Q: The target is a bacterial PhnB-like domain-containing protein: MIQQKITPCLWVEKDAKSVAEYYLSIFKDGKLKDYRLFTKMPKDGNPDSDDLSGEFETAVMDLAGVEFSILAAGPLFKFNEAISLVINCKDQAEVDYYWDALTTNGGEEGPCGWCKDKYGLSWQVVPTEYFDLIHNSDPVISRKAMMNTFKQKKLIISELK
The starting design is an 88-residue minibinder: MSKKEERKELLYVLARILMNIVMAYFLKVERTGNTDNEDEFEELLEETVDAFVEAVAREQDDDDDDDVDERLERLPQLIRRLAKYLTP

Modelled complex:
Amino acid sequence: MIQQKITPCLWVEKDAKSVAEYYLSIFKDGKLKDYRLFTKMPKDGNPDSDDLSGEFETAVMDLAGVEFSILAAGPLFKFNEAISLVINCKDQAEVDYYWDALTTNGGEEGPCGWCKDKYGLSWQVVPTEYFDLIHNSDPVISRKAMMNTFKQKKLIISELK
Amino acid sequence: MSKKEERKELLYVLARILMNIVMAYFLKVERTGNTDNEDEFEELLEETVDAFVEAVAREQDDDDDDDVDERLERLPQLIRRLAKYLTP
């Protein structure tokens, strides 16, 4: 078994277990590997705080064969578009599934296959056929795929052809 | 890896870069409401798409390596011009 040398760590405001359960409800082959709750921590993740009513949580989960850690340590940091996770979908049904799962209940649709989930983490939900279309040697096919992608939010394969 | 395979991989990378630049531009417009350069950006985008499509088609030919290399040099320059619209 190859040891995973790089593990994404997700900073979230609170409730690392609920965050993990949310992603595991989407990536159904995943699993929660660890959860820890630390009490009597500085409030709101402020290391200089004299108020020790805060809580600090960690979780470790597998999503689609990749191990992630979650750090729930207050509202200091927020996700942005500078990092995103790409879901390579085999067909339109997988695109629809992940897009709906990520963009509902607090998520947000974005352009060109991008979206945000309810925690503000950025995703790209991309069918693998998309790459065959934009690299097609027939310029009518490739131009149509590229231009139509630029007009979409969720990628819809039939509308790229 | 052959030159032909290297060119195909370059075109793949350039397509990914182009898609992300277009996404970033439209997201910037949505968040700022600033459409001052939208027509100019879209016109350059269409030029860039046409150049990409032509480069992909020519890569399938047995054309002279120098001709293919000239086409591939154009794409990064067009993409760089598009990326200038991502700044304030």
How does it sit?

A: These interfaces are model-generated, and all binding effects are predicted, not measured. Binder helix 1 lays M19, V22 and M23 against a largely hydrophobic patch including target C112, W114, Y130 and F150. Helix 2 sets V49, F52 and V53 against the target helix bearing R143 and M146. Binder R31 and D50 form salt bridges with target E81 and R143, respectively.

Q: Would F26K with Q60V make the binder better?

A: Probably, yes, by a large margin; this becomes the baseline. On helix 1, lysine keeps phenylalanine's contact with target P111 and adds a hydrogen bond to target F150's backbone. On helix 2, valine touches target S137, as glutamine did. The added bond may help, but neither mutation is tested alone.

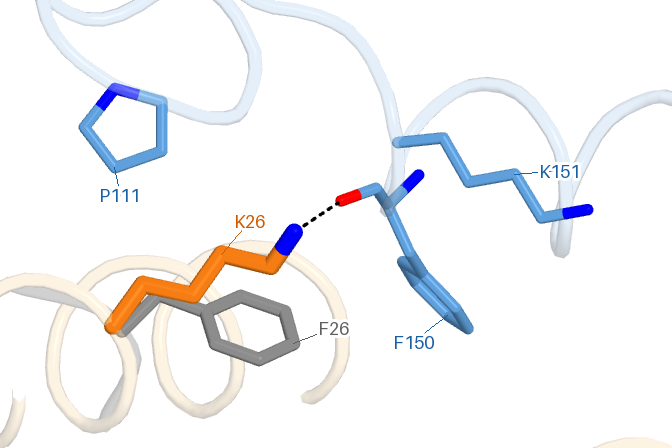
F26K near target P111, F150 and K151, with the old side chain gray, the new one orange and target residues blue. In every panel, a dashed line is a polar contact in that particular model; the discussion ignores those that don't recur across predictions.

Q: True or false: with R16K, M19I, D50F and D61I, the binder no longer binds as well as the baseline.

A: True, predicted binding is far weaker. Lysine loses R16's hydrogen bond to target Q124. Shorter, branched isoleucine keeps target Y130 but misses C112 and T149, which methionine reached. Phenylalanine cannot make D50's salt bridge, and position 61 had little contact to lose.

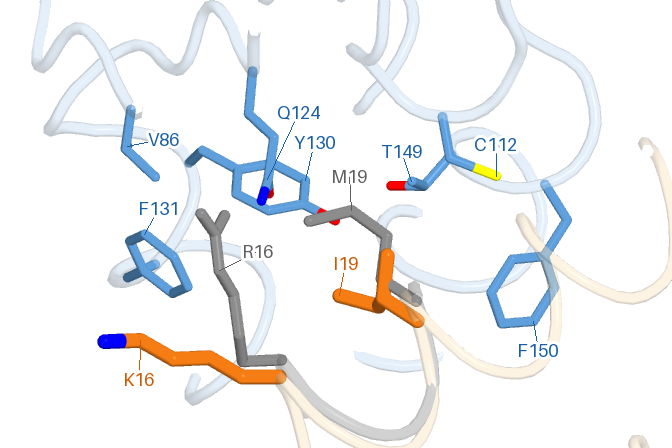
M19I and R16K near target C112, Q124, Y130 and T149.

Q: Would D50L with F52Y tighten or loosen the grip?

A: Loosen it greatly, the predictions say. Tyrosine still rests on target M146 and adds hydrogen bonds to target H135 and I134's backbone. Leucine, however, only grazes target R143, and the lost charge pairing may outweigh those additions.

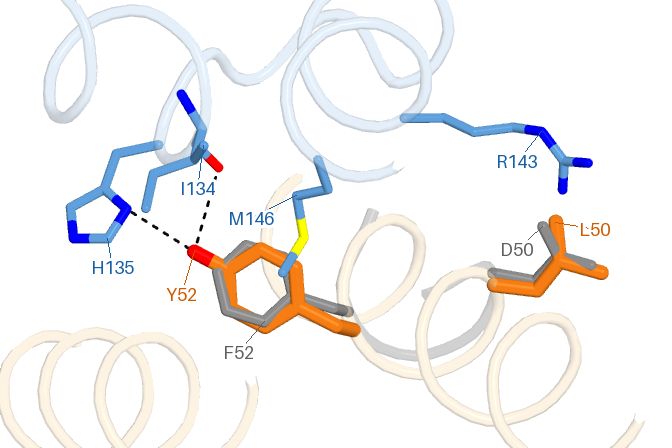
F52Y and D50L near target I134, H135, R143 and M146.

Q: Estimate whether M19F, K26P and D61E improve, impair or maintain binding.

A: They likely impair it severely, and no reliable bound arrangement emerges. Proline could distort helix 1 and cannot make lysine's hydrogen bond, while a rigid ring may fit poorly in M19's place.

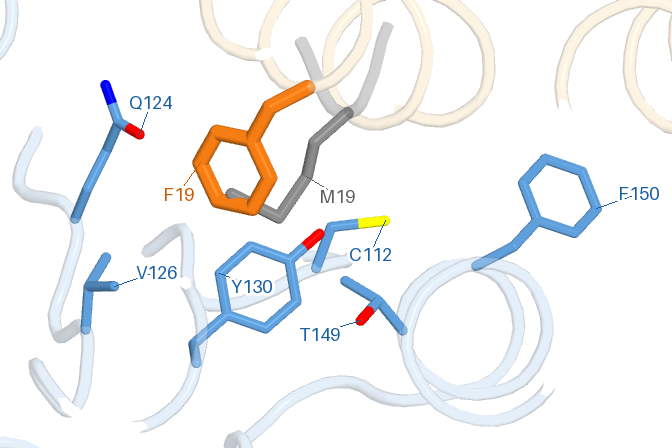
M19F near target C112, Y130, T149 and F150.

Q: Give me a call on K26P, L27I and E59K: keep, cut or indifferent?

A: Cut; predicted binding is far worse, again without a trustworthy placement. In the baseline, L27 touches target E81 and E59 hydrogen-bonds to target H135. Proline recurs from the previous step, making it a suspect.

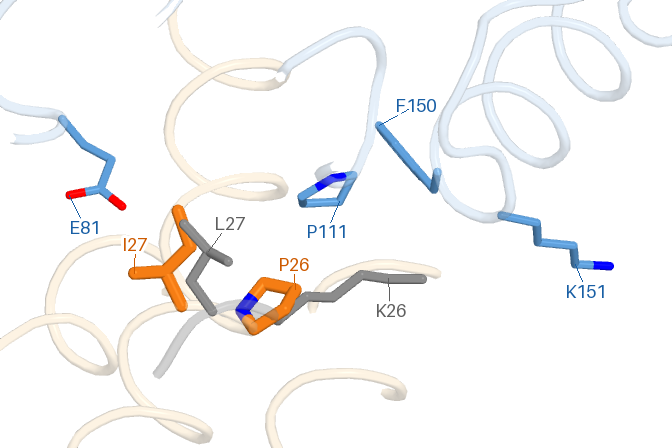
K26P and L27I near target E81, P111 and F150.

Q: Would K8R with I17Q help or hurt the interaction?

A: Hurt, badly, as modelled. Arginine only brushes target H135, where lysine was seated, and binder R16, M19 and E59 lose contacts. Position 17 has no lasting target contact either way, so glutamine might disturb the binder's own packing.

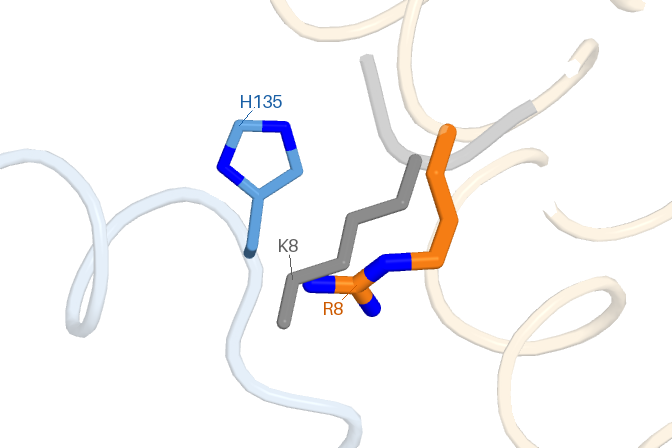
K8R beside target H135.

Q: Would K8R, Y12D, V60N and E73A make the binder better?

A: Probably, yes; they form the new baseline. This time arginine lies against target H135 and forms a salt bridge with target D132, so K8R's effect seems to depend on context. Aspartate keeps tyrosine's contact with target F131 and hydrogen-bonds to H135. Asparagine only skims the target's 135–137 stretch, and position 73, on helix 3, stays off the interface.

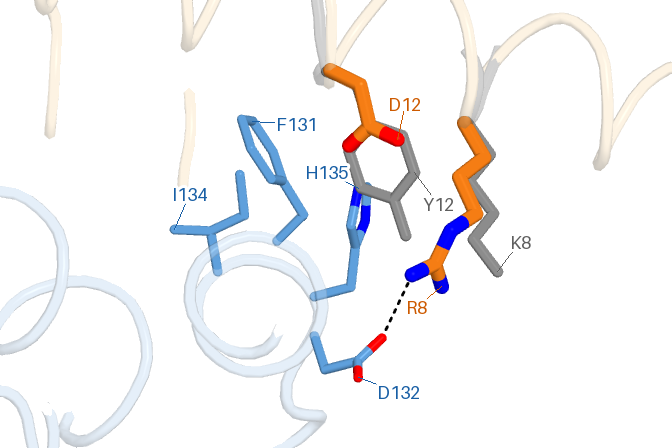
Y12D and K8R near target F131, D132 and H135.

Q: True or false: with A57Q, D67T and L75V, the binder no longer binds as well.

A: False; it is predicted to bind better, and all three carry forward. Alanine made no stable contact from helix 2, whereas the longer glutamine reaches target P139 and hydrogen-bonds to target N136's backbone. That is a plausible cause, though the helix 3 mutations could contribute indirectly.

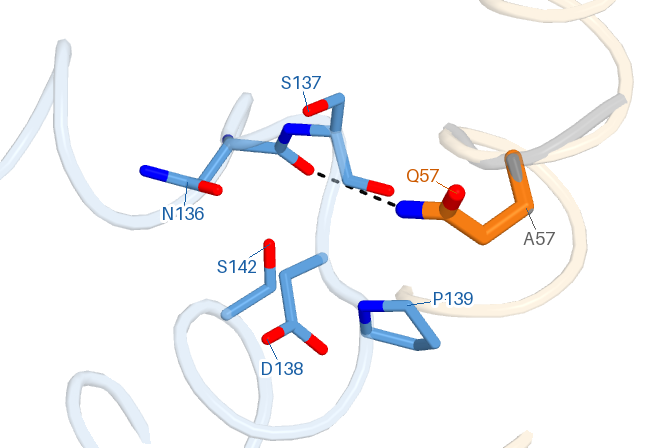
A57Q near target N136, S137 and P139.

Q: Would N20M, E46Q and N60E tighten or loosen the grip?

A: Loosen it sharply, by prediction. Methionine loses N20's hydrogen bond to target W114. Glutamine still touches target M147 but gives up E46's salt bridge to target R143. N60 hydrogen-bonds to target H135's backbone in this baseline, while glutamate merely rests on target S137.

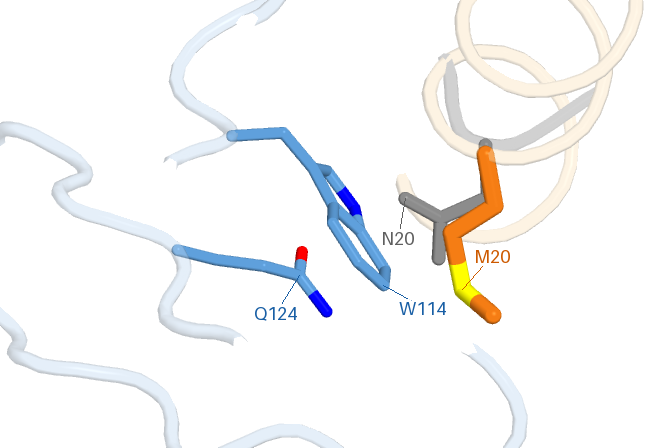
N20M near target W114 and Q124.

Q: Estimate whether R16M, L18I and E38A improve, impair or maintain binding.

A: They likely improve it, and the baseline takes them on. On helix 1, position 16 still touches target F131 and position 18 target F150; position 38 makes no consistent contact. Uncharged methionine may suit the aromatic surface, but the contacts don't explain the gain.

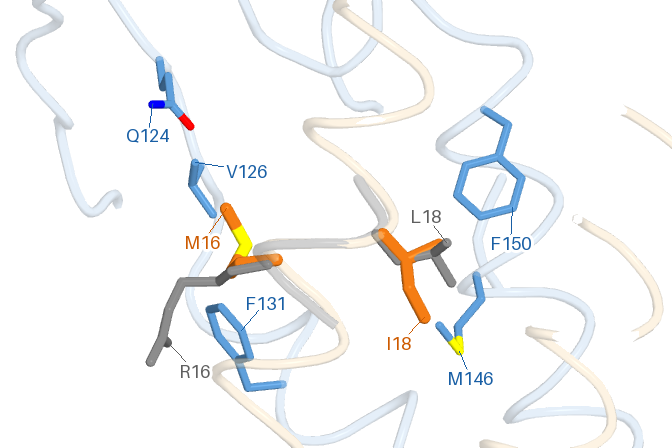
R16M and L18I near target F131, M146 and F150.

Q: Your call on N20P, V22I and Q57K: keep, cut or indifferent?

A: Cut; expected binding drops steeply, with no dependable complex to inspect. Proline may kink helix 1 where N20 bonds to target W114. Isoleucine adds bulk where V22 meets target C112 and F150, and lysine replaces the glutamine bonded to target N136.

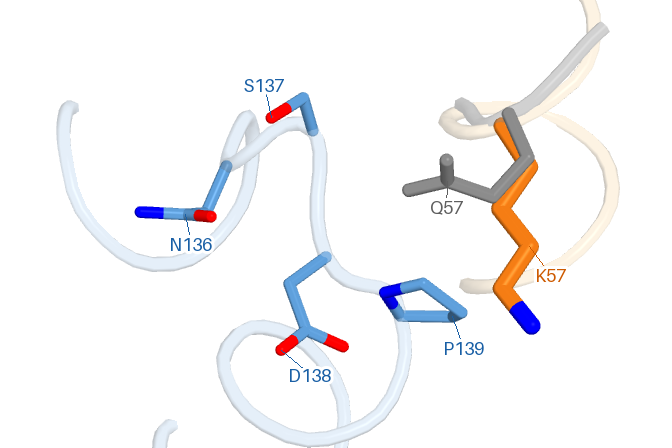
Q57K laid onto the earlier design's pose, near target N136 and P139.

Q: Would M19K, V53P and Q57I help or hurt?

A: Hurt greatly, the predictions suggest. Lysine hydrogen-bonds to target Q124 and C112's backbone, but leaves target Y130 and brings charge into a hydrophobic patch. Proline keeps V53's contact with target P139 while losing S142 and R143, and may bend helix 2. The backbone hydrogen bonds made by binder Q57 and N60 disappear.

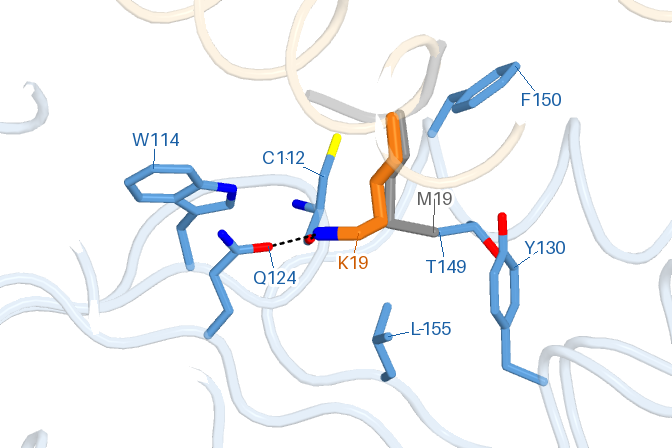
M19K near target C112, Q124, Y130 and T149.

Q: Would E43D with K84A make the binder better?

A: Probably not; it looks unchanged, so the baseline stays. These positions, on helices 2 and 3, have no sustained target contact before or after.

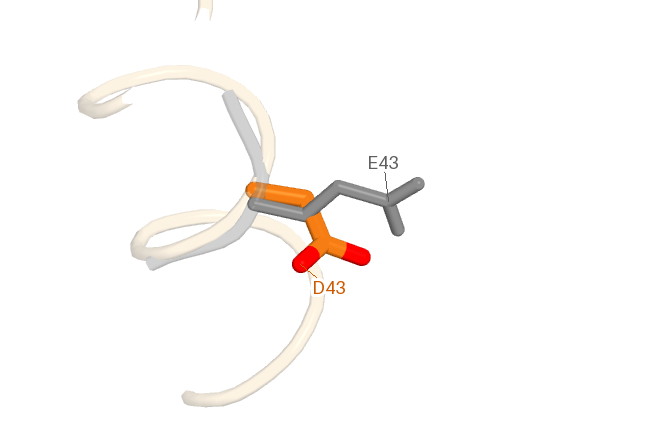
E43D, with no target residue close enough to draw.

Q: True or false: with D12E, D50L and N60D, the binder no longer binds as well.

A: True, modelled binding is much weaker. Glutamate, longer than aspartate, touches target F131 and H135 but loses the hydrogen bond. Leucine again gives up target R143, and aspartate drops N60's bonds to the target backbone, perhaps because it lacks the amide's hydrogen donor.

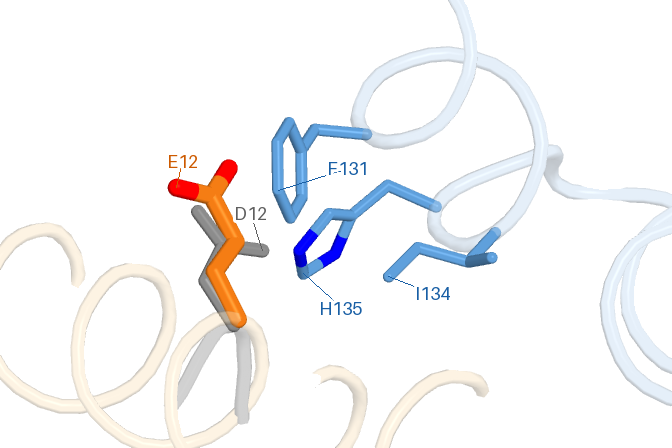
D12E near target F131, I134 and H135.

Q: Would L11Q, M16W, V49M and V53N tighten or loosen the grip?

A: Likely loosen it a great deal. Glutamine adds a hydrogen bond to target H135, but tryptophan hardly meets target F131, where methionine sat. M49 loses valine's contact with target R143, and N53 bonds to target S142 while leaving P139. Extra hydrogen bonds apparently cannot offset poorer packing here.

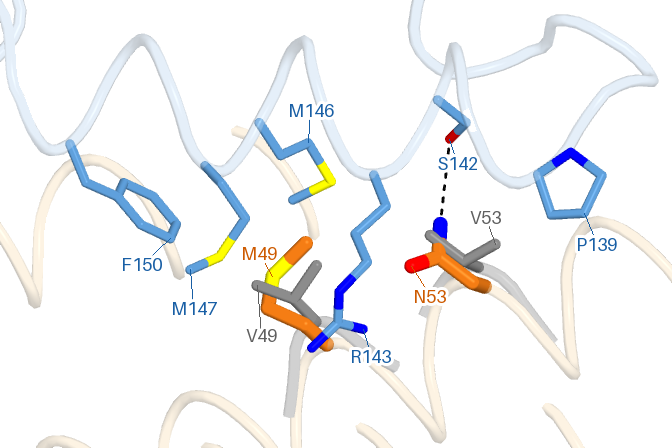
V49M and V53N near target P139, S142, R143 and M146.

Q: Estimate whether D12T with R31I improves, impairs or maintains binding.

A: It likely impairs it heavily. Threonine preserves aspartate's contacts with target F131 and H135, whereas isoleucine loses R31's salt bridge to target E81. That bridge may be worth arginine's closeness to the positive target K116, though binder L11, M19 and N60 also lose contacts.

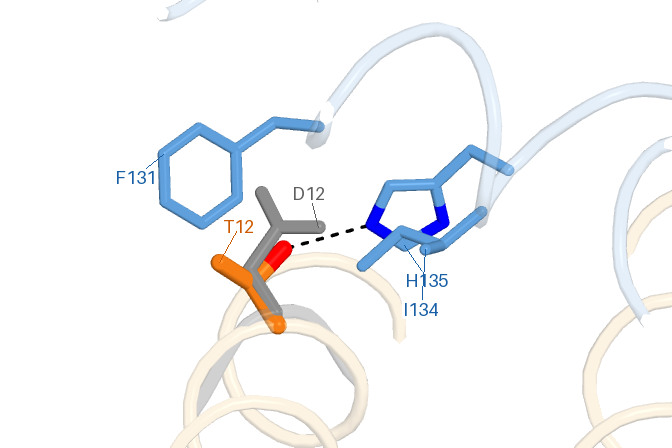
D12T near target F131, I134 and H135.

Q: Keep, cut or indifferent on M16E, I18M and V22L?

A: Cut; predicted binding is far worse. Position 18 shifts from target F150 to M146, while positions 16 and 22 keep their partners. Negative charge beside target F131 or crowding by leucine could matter, but the contacts leave the cause unclear.

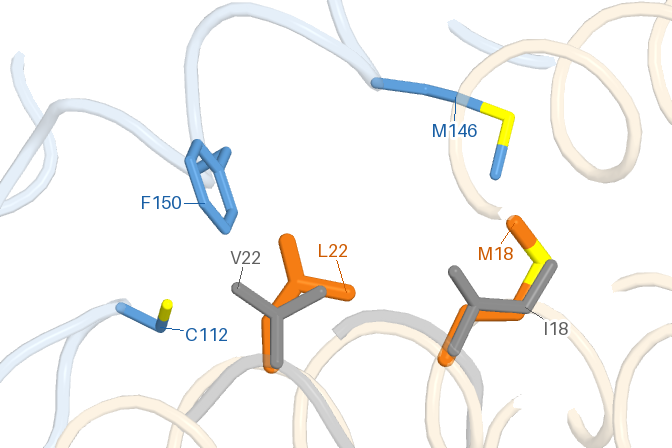
V22L and I18M near target C112, M146 and F150.

Q: Would M23Y, K26E and D50Q help or hurt?

A: Hurt, as predicted, though more moderately. Tyrosine keeps methionine's partners, target P111, C112 and W114, and also reaches target E81. But glutamate cannot donate K26's hydrogen bond to target F150's backbone, and neutral glutamine loses the R143 salt bridge.

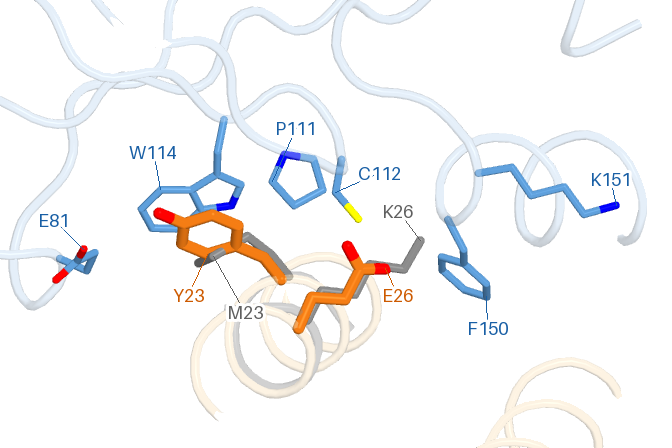
M23Y and K26E near target P111, W114 and F150.

Q: Which design comes out best?

A: The baseline left by the R16M, L18I and E38A step, predicted to bind far better than the start, with a confidently modelled interface.
Its sequence is: MSKKEERRELLDVLAMIIMNIVMAYKLKVERTGNTDNADEFEELLEETVDAFVEAVQRENDDDDDDTVDERLARVPQLIRRLAKYLTP

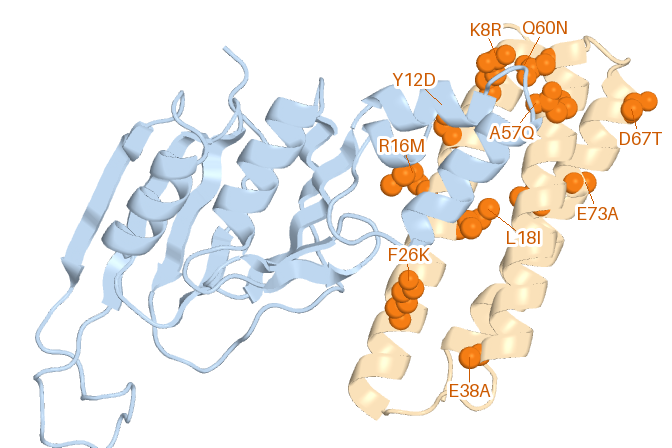
The final complex, with the target pale blue, the binder pale orange and side chains differing from the start as orange spheres.

Q: What does this target want from a binder?

A: Mutations came in groups, so individual preferences are inferences. The predictions favor a hydrophobic center: flexible methionines at binder positions 19 and 23 around target C112, I18 and V22 against target F150, and V49, F52 and V53 along the target helix bearing M146.

Around that center, they favor well-placed polar groups: binder D12 bonding to target H135, N20 to target W114, and K26, Q57 and N60 to the target's backbone. Opposite charges should pair, binder R31 with target E81 and binder D50 with target R143; every variant replacing D50 ranks lower.

They disfavor proline in the contacting helices, charge or altered shape at position 19, acids at position 60, and hydrogen bonds gained at the expense of packing or salt bridges.